# Substitutions in a nanobody against a Lachnospiraceae DUF3783 protein

The target is a DUF3783 domain-containing protein from Lachnospiraceae, and the sequence used may be just one domain of it.

Target: MGQTVLCFRLSKEKEQAVEIVCRKLGIRQRKVTGGEYNQKLGYLAGIAGFNKEPGASVKGALSGEMLVFSGIDSDGVDAFLAAYKQTGAAPIGLKAVLTPHNVFWSVEQLYQELMKEHVMFQKGF

Starting nanobody: EVQLVESGGGLVQAGESLRLSCAASGSLFIKAIVGWYRQPPGKQREGVAAINPDGKITYAESVKGRFAISKANAKNTVYLQMNSLRPEDTAVYYCKVYKNGVTYWGQGTQVTVSS

The two are predicted to dock like this:
Amino acid sequence: MGQTVLCFRLSKEKEQAVEIVCRKLGIRQRKVTGGEYNQKLGYLAGIAGFNKEPGASVKGALSGEMLVFSGIDSDGVDAFLAAYKQTGAAPIGLKAVLTPHNVFWSVEQLYQELMKEHVMFQKGF
Amino acid sequence: EVQLVESGGGLVQAGESLRLSCAASGSLFIKAIVGWYRQPPGKQREGVAAINPDGKITYAESVKGRFAISKANAKNTVYLQMNSLRPEDTAVYYCKVYKNGVTYWGQGTQVTVSS
Repeated sequence: MGQTVLCFRLSKEKEQAVEIVCRKLGIRQRKVTGGEYNQKLGYLAGIAGFNKEPGASVKGALSGEMLVFSGIDSDGVDAFLAAYKQTGAAPIGLKAVLTPHNVFWSVEQLYQELMKEHVMFQKGF
Repeated sequence: EVQLVESGGGLVQAGESLRLSCAASGSLFIKAIVGWYRQPPGKQREGVAAINPDGKITYAESVKGRFAISKANAKNTVYLQMNSLRPEDTAVYYCKVYKNGVTYWGQGTQVTVSS
């Protein structure tokens, strides 16, 4: 299983920082464009068995940035975050790990779930 | 690749109890918010119970007094004891970890409570 980091709506500085870290750690970077937000995360991560969905209509853009880790365990995520911090770039606010369940979600579905999570954190969850 | 694995779901009658387990690999529960979420049929996912890194526990009002979350660090496992179950507790239950700004979800386990 390949290690991949999916990038969504990152600023130029943050995207470059991710590129540096991915190169250093041997992780594949995928820069996901707005025309791809209807696609399943499994397809974007290059997981076998996922087909490209028909159509490429631009939907309402994500209102913010997001980073998704695929094929990377928790120790690998920690190493990525430590290396990212060393670049000096500002933290990326929404981050998640791709799972056997959410590989079937679209980019928009994952983003909406992470935004709901922010509300839940304010309630102590 | 999967960091969290839930178990213990099933079909039970109202008033009965179930205990859900969530096993993690590595040190995922260390310095993390660890919790249980659920998605009832046709509804959005909602928080059920969580433990903060400092040990503070939060419950949804609908489960307070009936559900208990606990963590067994030696087993790298988090539990949700669900007592006095109601049909309204029917949902897919998810384990979730929030650590260093990263969200980790489990696959979910089905809990069905018949009247």

The target site includes strand residues Phe69, Lys95 and Val97, a helical stretch from Ser74 to Leu81, and another helix bearing Glu117, Met120 and Phe121, followed by the terminal Gly124 and Phe125. Numbering is sequential along each chain, without an antibody scheme.

All structures here are computed, and every statement about binding comes from a prediction of the interface, not a measurement. Each variant is built on and compared with the running best, initially the starting nanobody.

## Thr58Gly/Thr103Pro/Tyr104Gly

In the binder's CDR2, Thr58 hydrogen-bonds to the backbone of target Gly124. In CDR3, Thr103 bonds to target Glu117 and pairs backbones with target Lys95 and Val97, while Tyr104 lies against target Ser74 and Val97.

The variant is predicted to bind much more weakly and has no reliable pose. Proline lacks the amide hydrogen used in backbone pairing and the glycines remove packing surface, so any of the three could contribute.

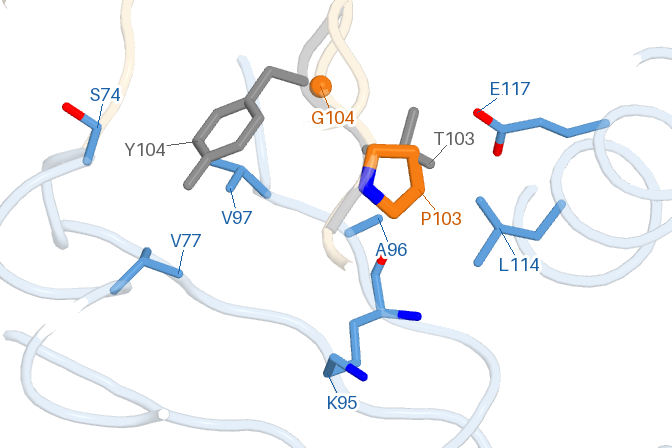
Thr103Pro/Tyr104Gly laid onto the earlier pose near target Lys95, Val97 and Glu117, with old side chains gray, new ones orange and target residues blue. Here and below, any dashes link polar atoms that lie close in one sampled model; the text goes by what most predictions agree on, which may be fewer bonds.

## Asn52Leu/Asn100Arg/Tyr104Trp

Binder Asn52 grazes target Gly124, Asn100 brushes target Asp78, Leu81 and Lys95, and Tyr104 rests on target Ser74 and Val97.

Predicted binding is far weaker, and the placement is uncertain. Added bulk in CDR3 may be responsible, but the substitutions cannot be separated.

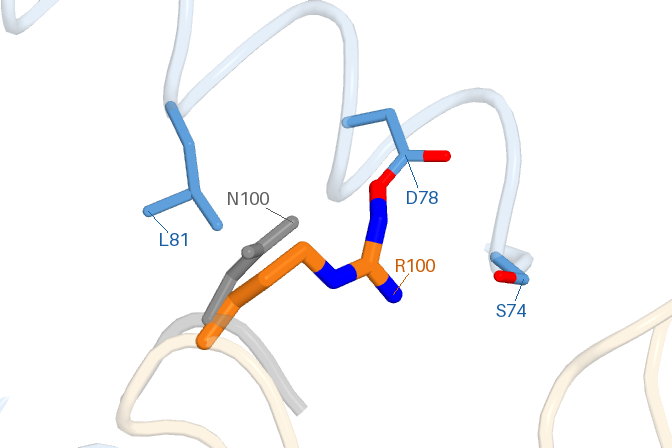
Asn100Arg with target Ser74, Asp78 and Leu81.

## Val102Ile

Binder Val102 sits in a largely hydrophobic patch formed by target Phe69, Val77, Lys95 and Ala96.

With isoleucine, the nanobody is predicted to bind more weakly. Ile102 loses target Ala96, and binder Thr58 loses its bond to target Gly124, although Lys99 gains a salt bridge to target Asp78. The extra carbon may shift how the binder sits.

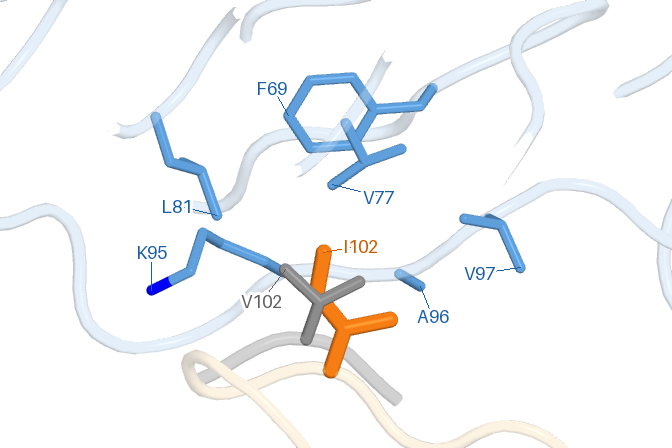
Val102Ile among target Phe69, Val77, Lys95 and Ala96.

## Thr58Gln/Lys96Tyr/Val102Trp

Binder Thr58 touches target Gly124 and Phe125, Lys96 forms a salt bridge with target Glu117, and Val102 occupies the patch at target Phe69.

The model predicts much weaker binding and cannot place the variant with confidence. Tyrosine gives up the charge pair, and tryptophan may overfill the patch.

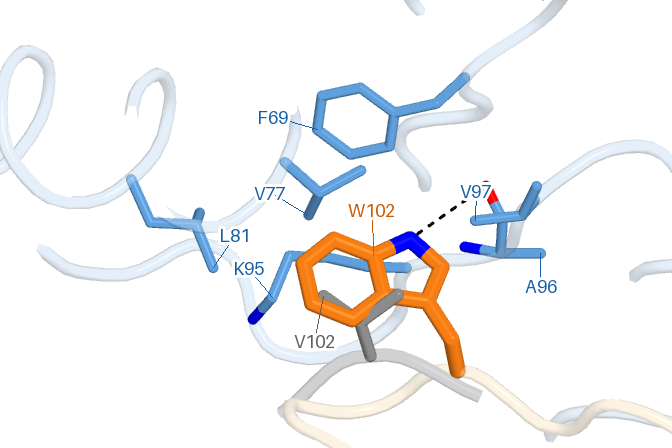
Val102Trp beside target Phe69, Val77 and Val97.

## Leu28Ser

Leu28, in the binder's CDR1, only skims target Ser74.

This variant is predicted to bind more weakly. Ser28 makes no lasting contact, and the salt bridge from binder Lys96 to target Glu117 disappears, which suggests an indirect effect on loop shape or pose.

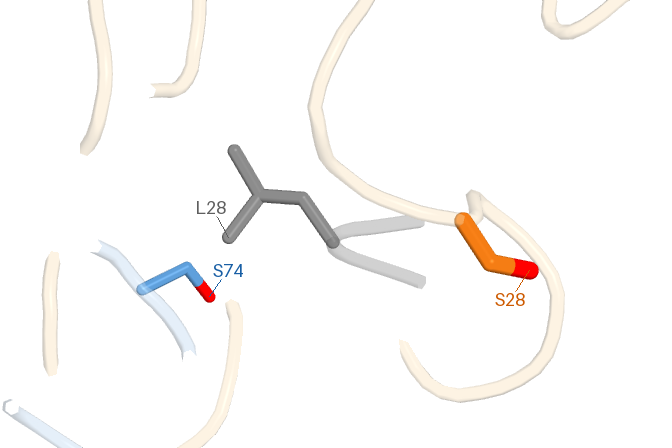
Leu28Ser near target Ser74.

## Val102Ile/Thr103Asn/Tyr104Arg

These adjacent CDR3 residues span the target's strand: Val102 at its Phe69 patch, Thr103 along its Lys95 and Val97 backbone and at Glu117, and Tyr104 at its Ser74 and Val97.

Together they are predicted to bind more tightly, and the variant becomes the running best. Ile102 contacts target Phe69, Lys95 and Val97, and Arg104 also rests on Val97. Asn103 keeps a hydrogen bond to target Glu117 but not the backbone pairing. Since Val102Ile alone is unfavorable, the gain presumably depends on its new neighbors.

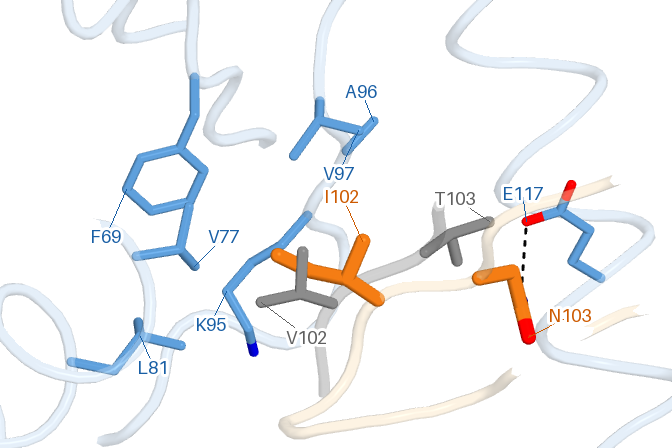
Val102Ile/Thr103Asn with target Phe69, Lys95, Val97 and Glu117.

## Leu28His

Binder Leu28 lies at the rim, in marginal contact with target Ser74.

Tighter binding is predicted, so His28 is carried forward. It has no persistent target contact, though binder Trp105 now meets target Met120. The contacts do not clearly explain the gain.

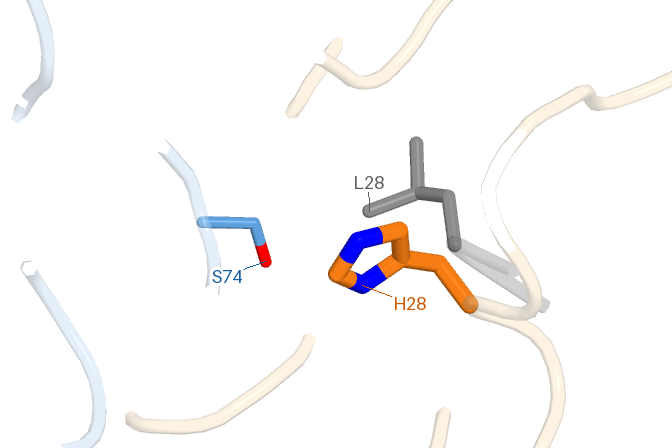
Leu28His near target Ser74.

## Ile102Phe

Binder Ile102 nestles against target Phe69, Lys95 and Val97.

The phenylalanine variant is predicted to bind far more weakly, with no dependable pose. Both residues are hydrophobic, so shape is the likely problem: a rigid ring may not fit where a compact, branched chain does.

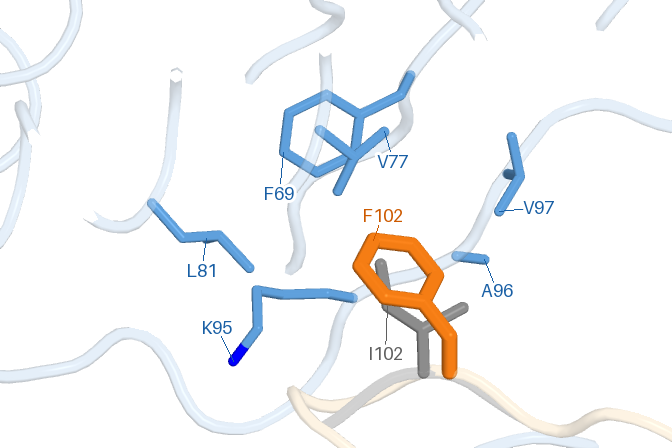
Ile102Phe among target Phe69, Val77, Lys95 and Val97.

## Asn103Thr

Binder Asn103 touches and hydrogen-bonds to target Glu117.

Restoring threonine makes predicted binding much weaker. Thr103 makes the same kinds of contact, so these do not explain the loss. It does not regain its original backbone pairing, and asparagine may better suit the loop alongside Ile102 and Arg104.

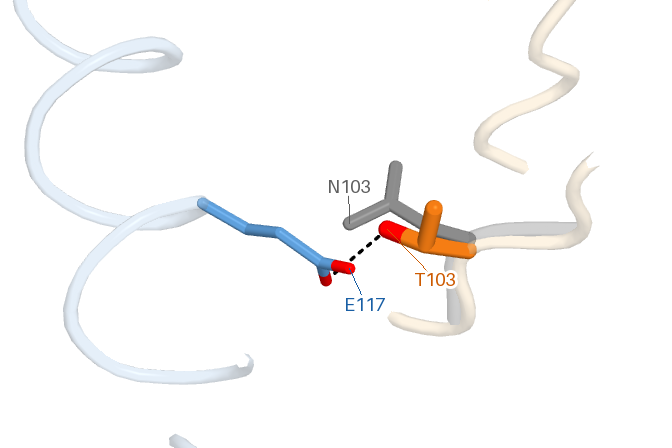
Asn103Thr beside target Glu117.

## Tyr59Phe/Ile102Leu/Arg104Lys

Binder Tyr59 grazes target Phe125, Ile102 fills the patch at target Phe69, and Arg104 now only brushes target Ser74, Val77 and Val97.

Although each substitution is conservative, the variant is predicted to bind much more weakly and lacks a trustworthy pose. Leucine's different branching could matter, but it is not tested alone.

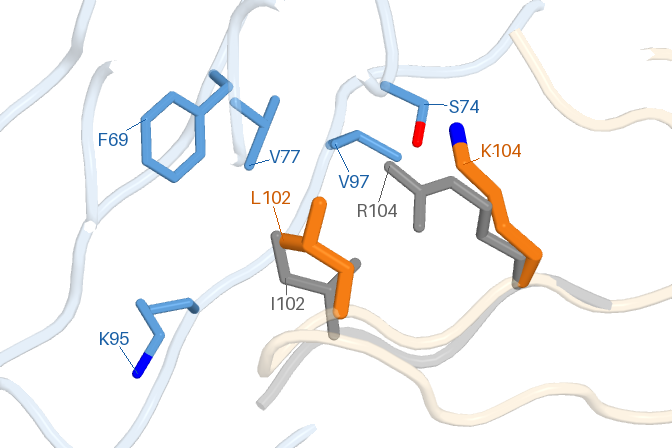
Ile102Leu/Arg104Lys laid onto the earlier pose near target Phe69, Val77 and Val97.

## Asn103Arg

Binder Asn103 offers a neutral hydrogen bond to target Glu117.

With arginine, far weaker binding is predicted. Arg103 does form a salt bridge with that glutamate, but two others vanish: binder Arg45 to target Glu113, and binder Lys99 to target Asp78. Accommodating the long side chain may displace the rest of the binder.

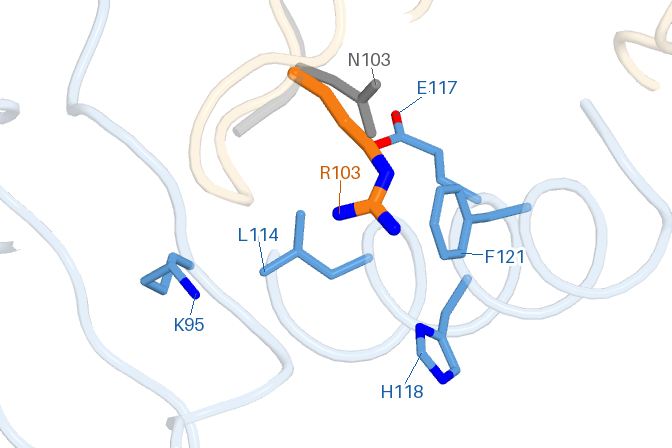
Asn103Arg with target Leu114, Glu117 and Phe121.

## His28Arg/Lys99Met/Gly101Asn

Binder His28 has no regular partner, Lys99 pairs with target Asp78, and Gly101 lightly touches target Lys95.

The combination is predicted to bind more weakly. Arg28 gains salt bridges to target Asp75 and Asp78, and Asn101 hydrogen-bonds to target Gly93 and Lys95, while Met99 loses contact. The new polar bonds may not repay the cost of shedding water or of replacing a flexible glycine.

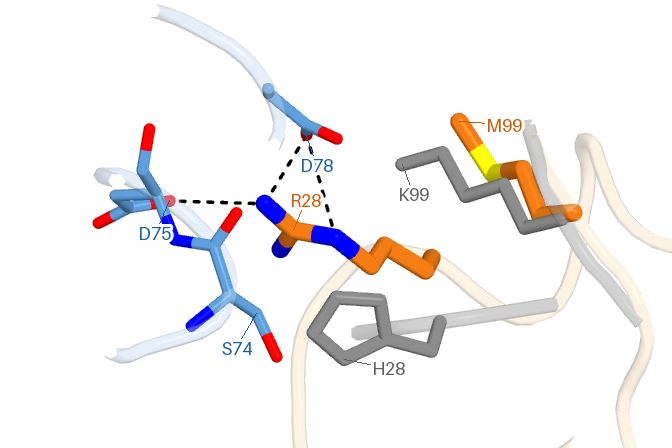
His28Arg/Lys99Met near target Ser74, Asp75 and Asp78.

## His28Tyr/Tyr98Phe/Asn100Lys

Binder His28 stays off the target, Tyr98 lies on target Phe121, and Asn100 now hydrogen-bonds to target Asp78 and touches Leu81.

Predicted binding is much weaker, with no convincing pose. Losing the short Asn100 hydrogen bond or the Tyr98 hydroxyl could contribute, as could the change at 28.

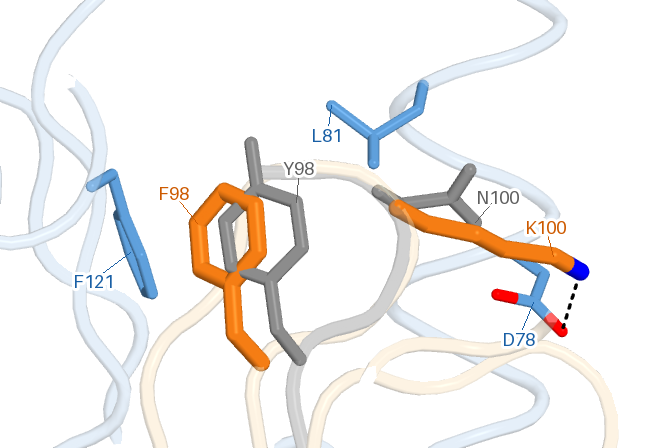
Asn100Lys/Tyr98Phe with target Asp78, Leu81 and Phe121.

## Thr58Ser/Tyr59Lys/Ile102Arg

Binder Thr58 rests on target Phe125, which Tyr59 just reaches, and Ile102 contacts target Phe69, Lys95 and Val97.

The variant is predicted to bind far more weakly, and its orientation is unresolved. A long, charged residue in the hydrophobic patch is a plausible cause, though the CDR2 substitutions may share in it.

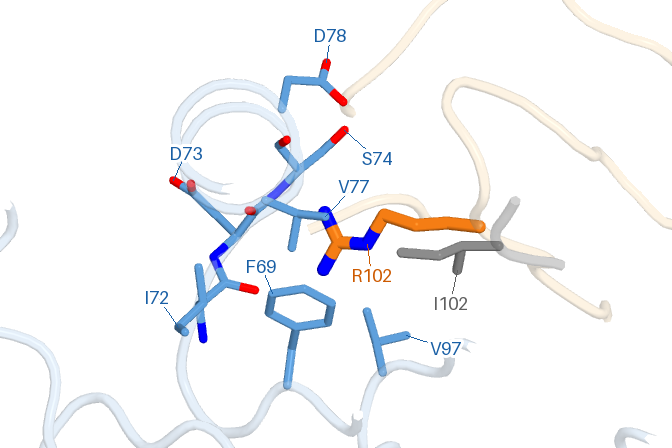
Ile102Arg laid onto the earlier pose among target Phe69, Val77, Asp78 and Val97.

## Ile33Arg

Ile33, in the binder's CDR1, leans on target Phe121.

Arginine here is predicted to bind more tightly and joins the running best. Arg33 hydrogen-bonds to the backbone of target Phe121 and Phe125 and lies against both, as well as Gly124. Exposed carbonyls and partial negative charge at a helix's C-terminal end probably suit its guanidinium group. The gain comes despite loss of the salt bridge from binder Lys99 to target Asp78.

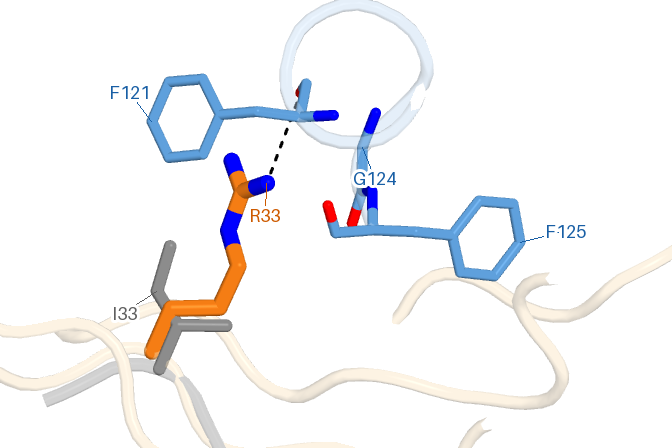
Ile33Arg with target Phe121, Gly124 and Phe125.

## Arg33Tyr

Binder Arg33 holds the target's tail through backbone bonds to Phe121 and Phe125.

Tyrosine is predicted to bind much more weakly, and no pose is reliable. Its stiff, neutral ring probably cannot reproduce arginine's reach and multiple hydrogen-bond donors.

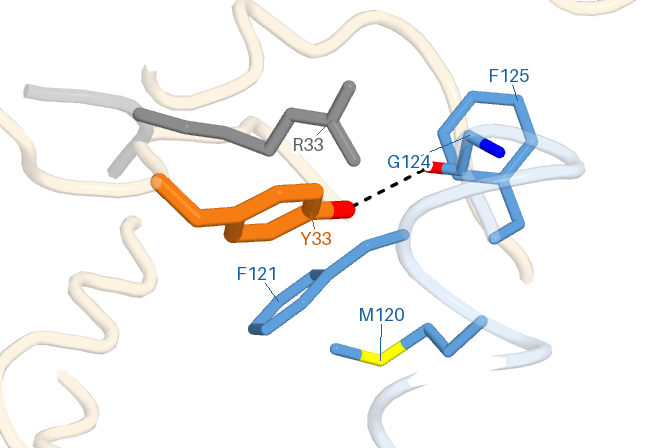
Arg33Tyr near target Met120, Phe121, Gly124 and Phe125.

## Gly26Asp

Binder Gly26, in CDR1, makes glancing contact with target Ser74.

Predicted binding is essentially unchanged, and the running best keeps glycine. Asp26 remains peripheral. The salt bridge from binder Lys99 to target Asp78 returns without evident benefit.

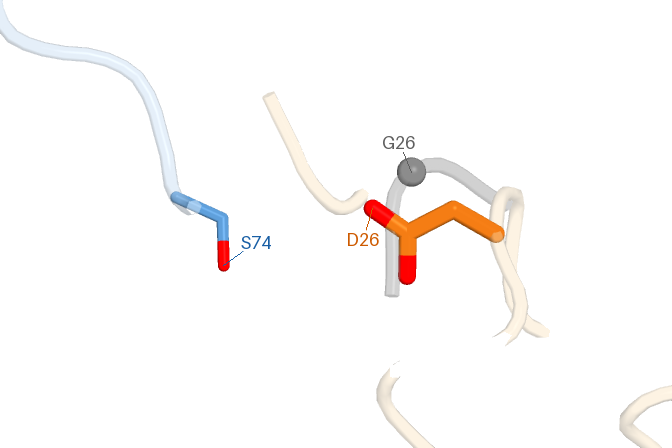
Gly26Asp near target Ser74.

## Arg33Tyr/Ile57Thr/Tyr98Gly

Binder Arg33 and Tyr98 both contact target Phe121, with Arg33 also reaching the target's tail. Ile57 has no consistent partner.

Far weaker binding is predicted, without a well-defined pose. Arg33Tyr has that effect alone, so little can be learned about the other two substitutions.

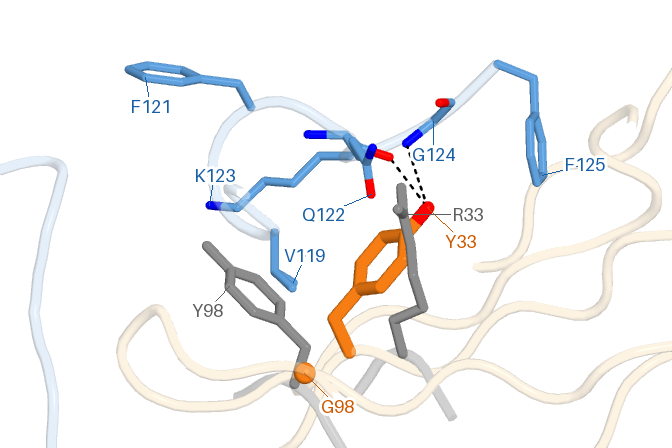
Arg33Tyr/Tyr98Gly near target Phe121, Gly124 and Phe125.

## The final design and what the target wants

The overall best carries Leu28His/Ile33Arg/Val102Ile/Thr103Asn/Tyr104Arg. It is predicted to bind much more tightly than the starting nanobody, with a confidently modelled interface.

Final nanobody: EVQLVESGGGLVQAGESLRLSCAASGSHFIKARVGWYRQPPGKQREGVAAINPDGKITYAESVKGRFAISKANAKNTVYLQMNSLRPEDTAVYYCKVYKNGINRWGQGTQVTVSS

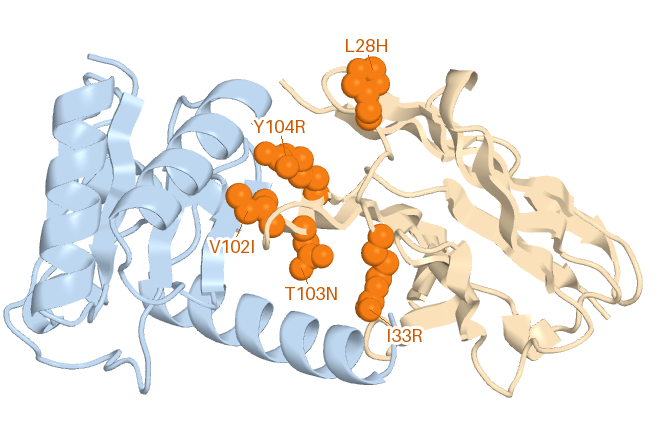
The final complex, with the target pale blue, the binder pale orange and side chains that differ from the start as orange spheres.

At the target's C-terminal end, the predictions favor arginine at binder position 33, combining backbone hydrogen bonds with packing. Binder Tyr98 covers target Phe121, while Tyr37, Ala50 and Thr58 surround target Phe125, though none of these four is tested alone.

In CDR3, they favor a compact, beta-branched hydrophobic residue at 102 against target Phe69 and Val97, with isoleucine preferred only in the company of Asn103 and Arg104. In that loop, position 103 does best with a short, neutral amide facing target Glu117, which binder Trp105 also hydrogen-bonds. Binder Asn100 supplies a bond to target Asp78, and histidine is favored at 28 without steady contact.

The predictions argue against an aromatic ring at binder position 102, tyrosine at 33, serine at 28, and threonine or arginine at 103 in the final loop. They also caution against adding salt bridges for their own sake, since new charge pairs repeatedly appear without tighter predicted binding.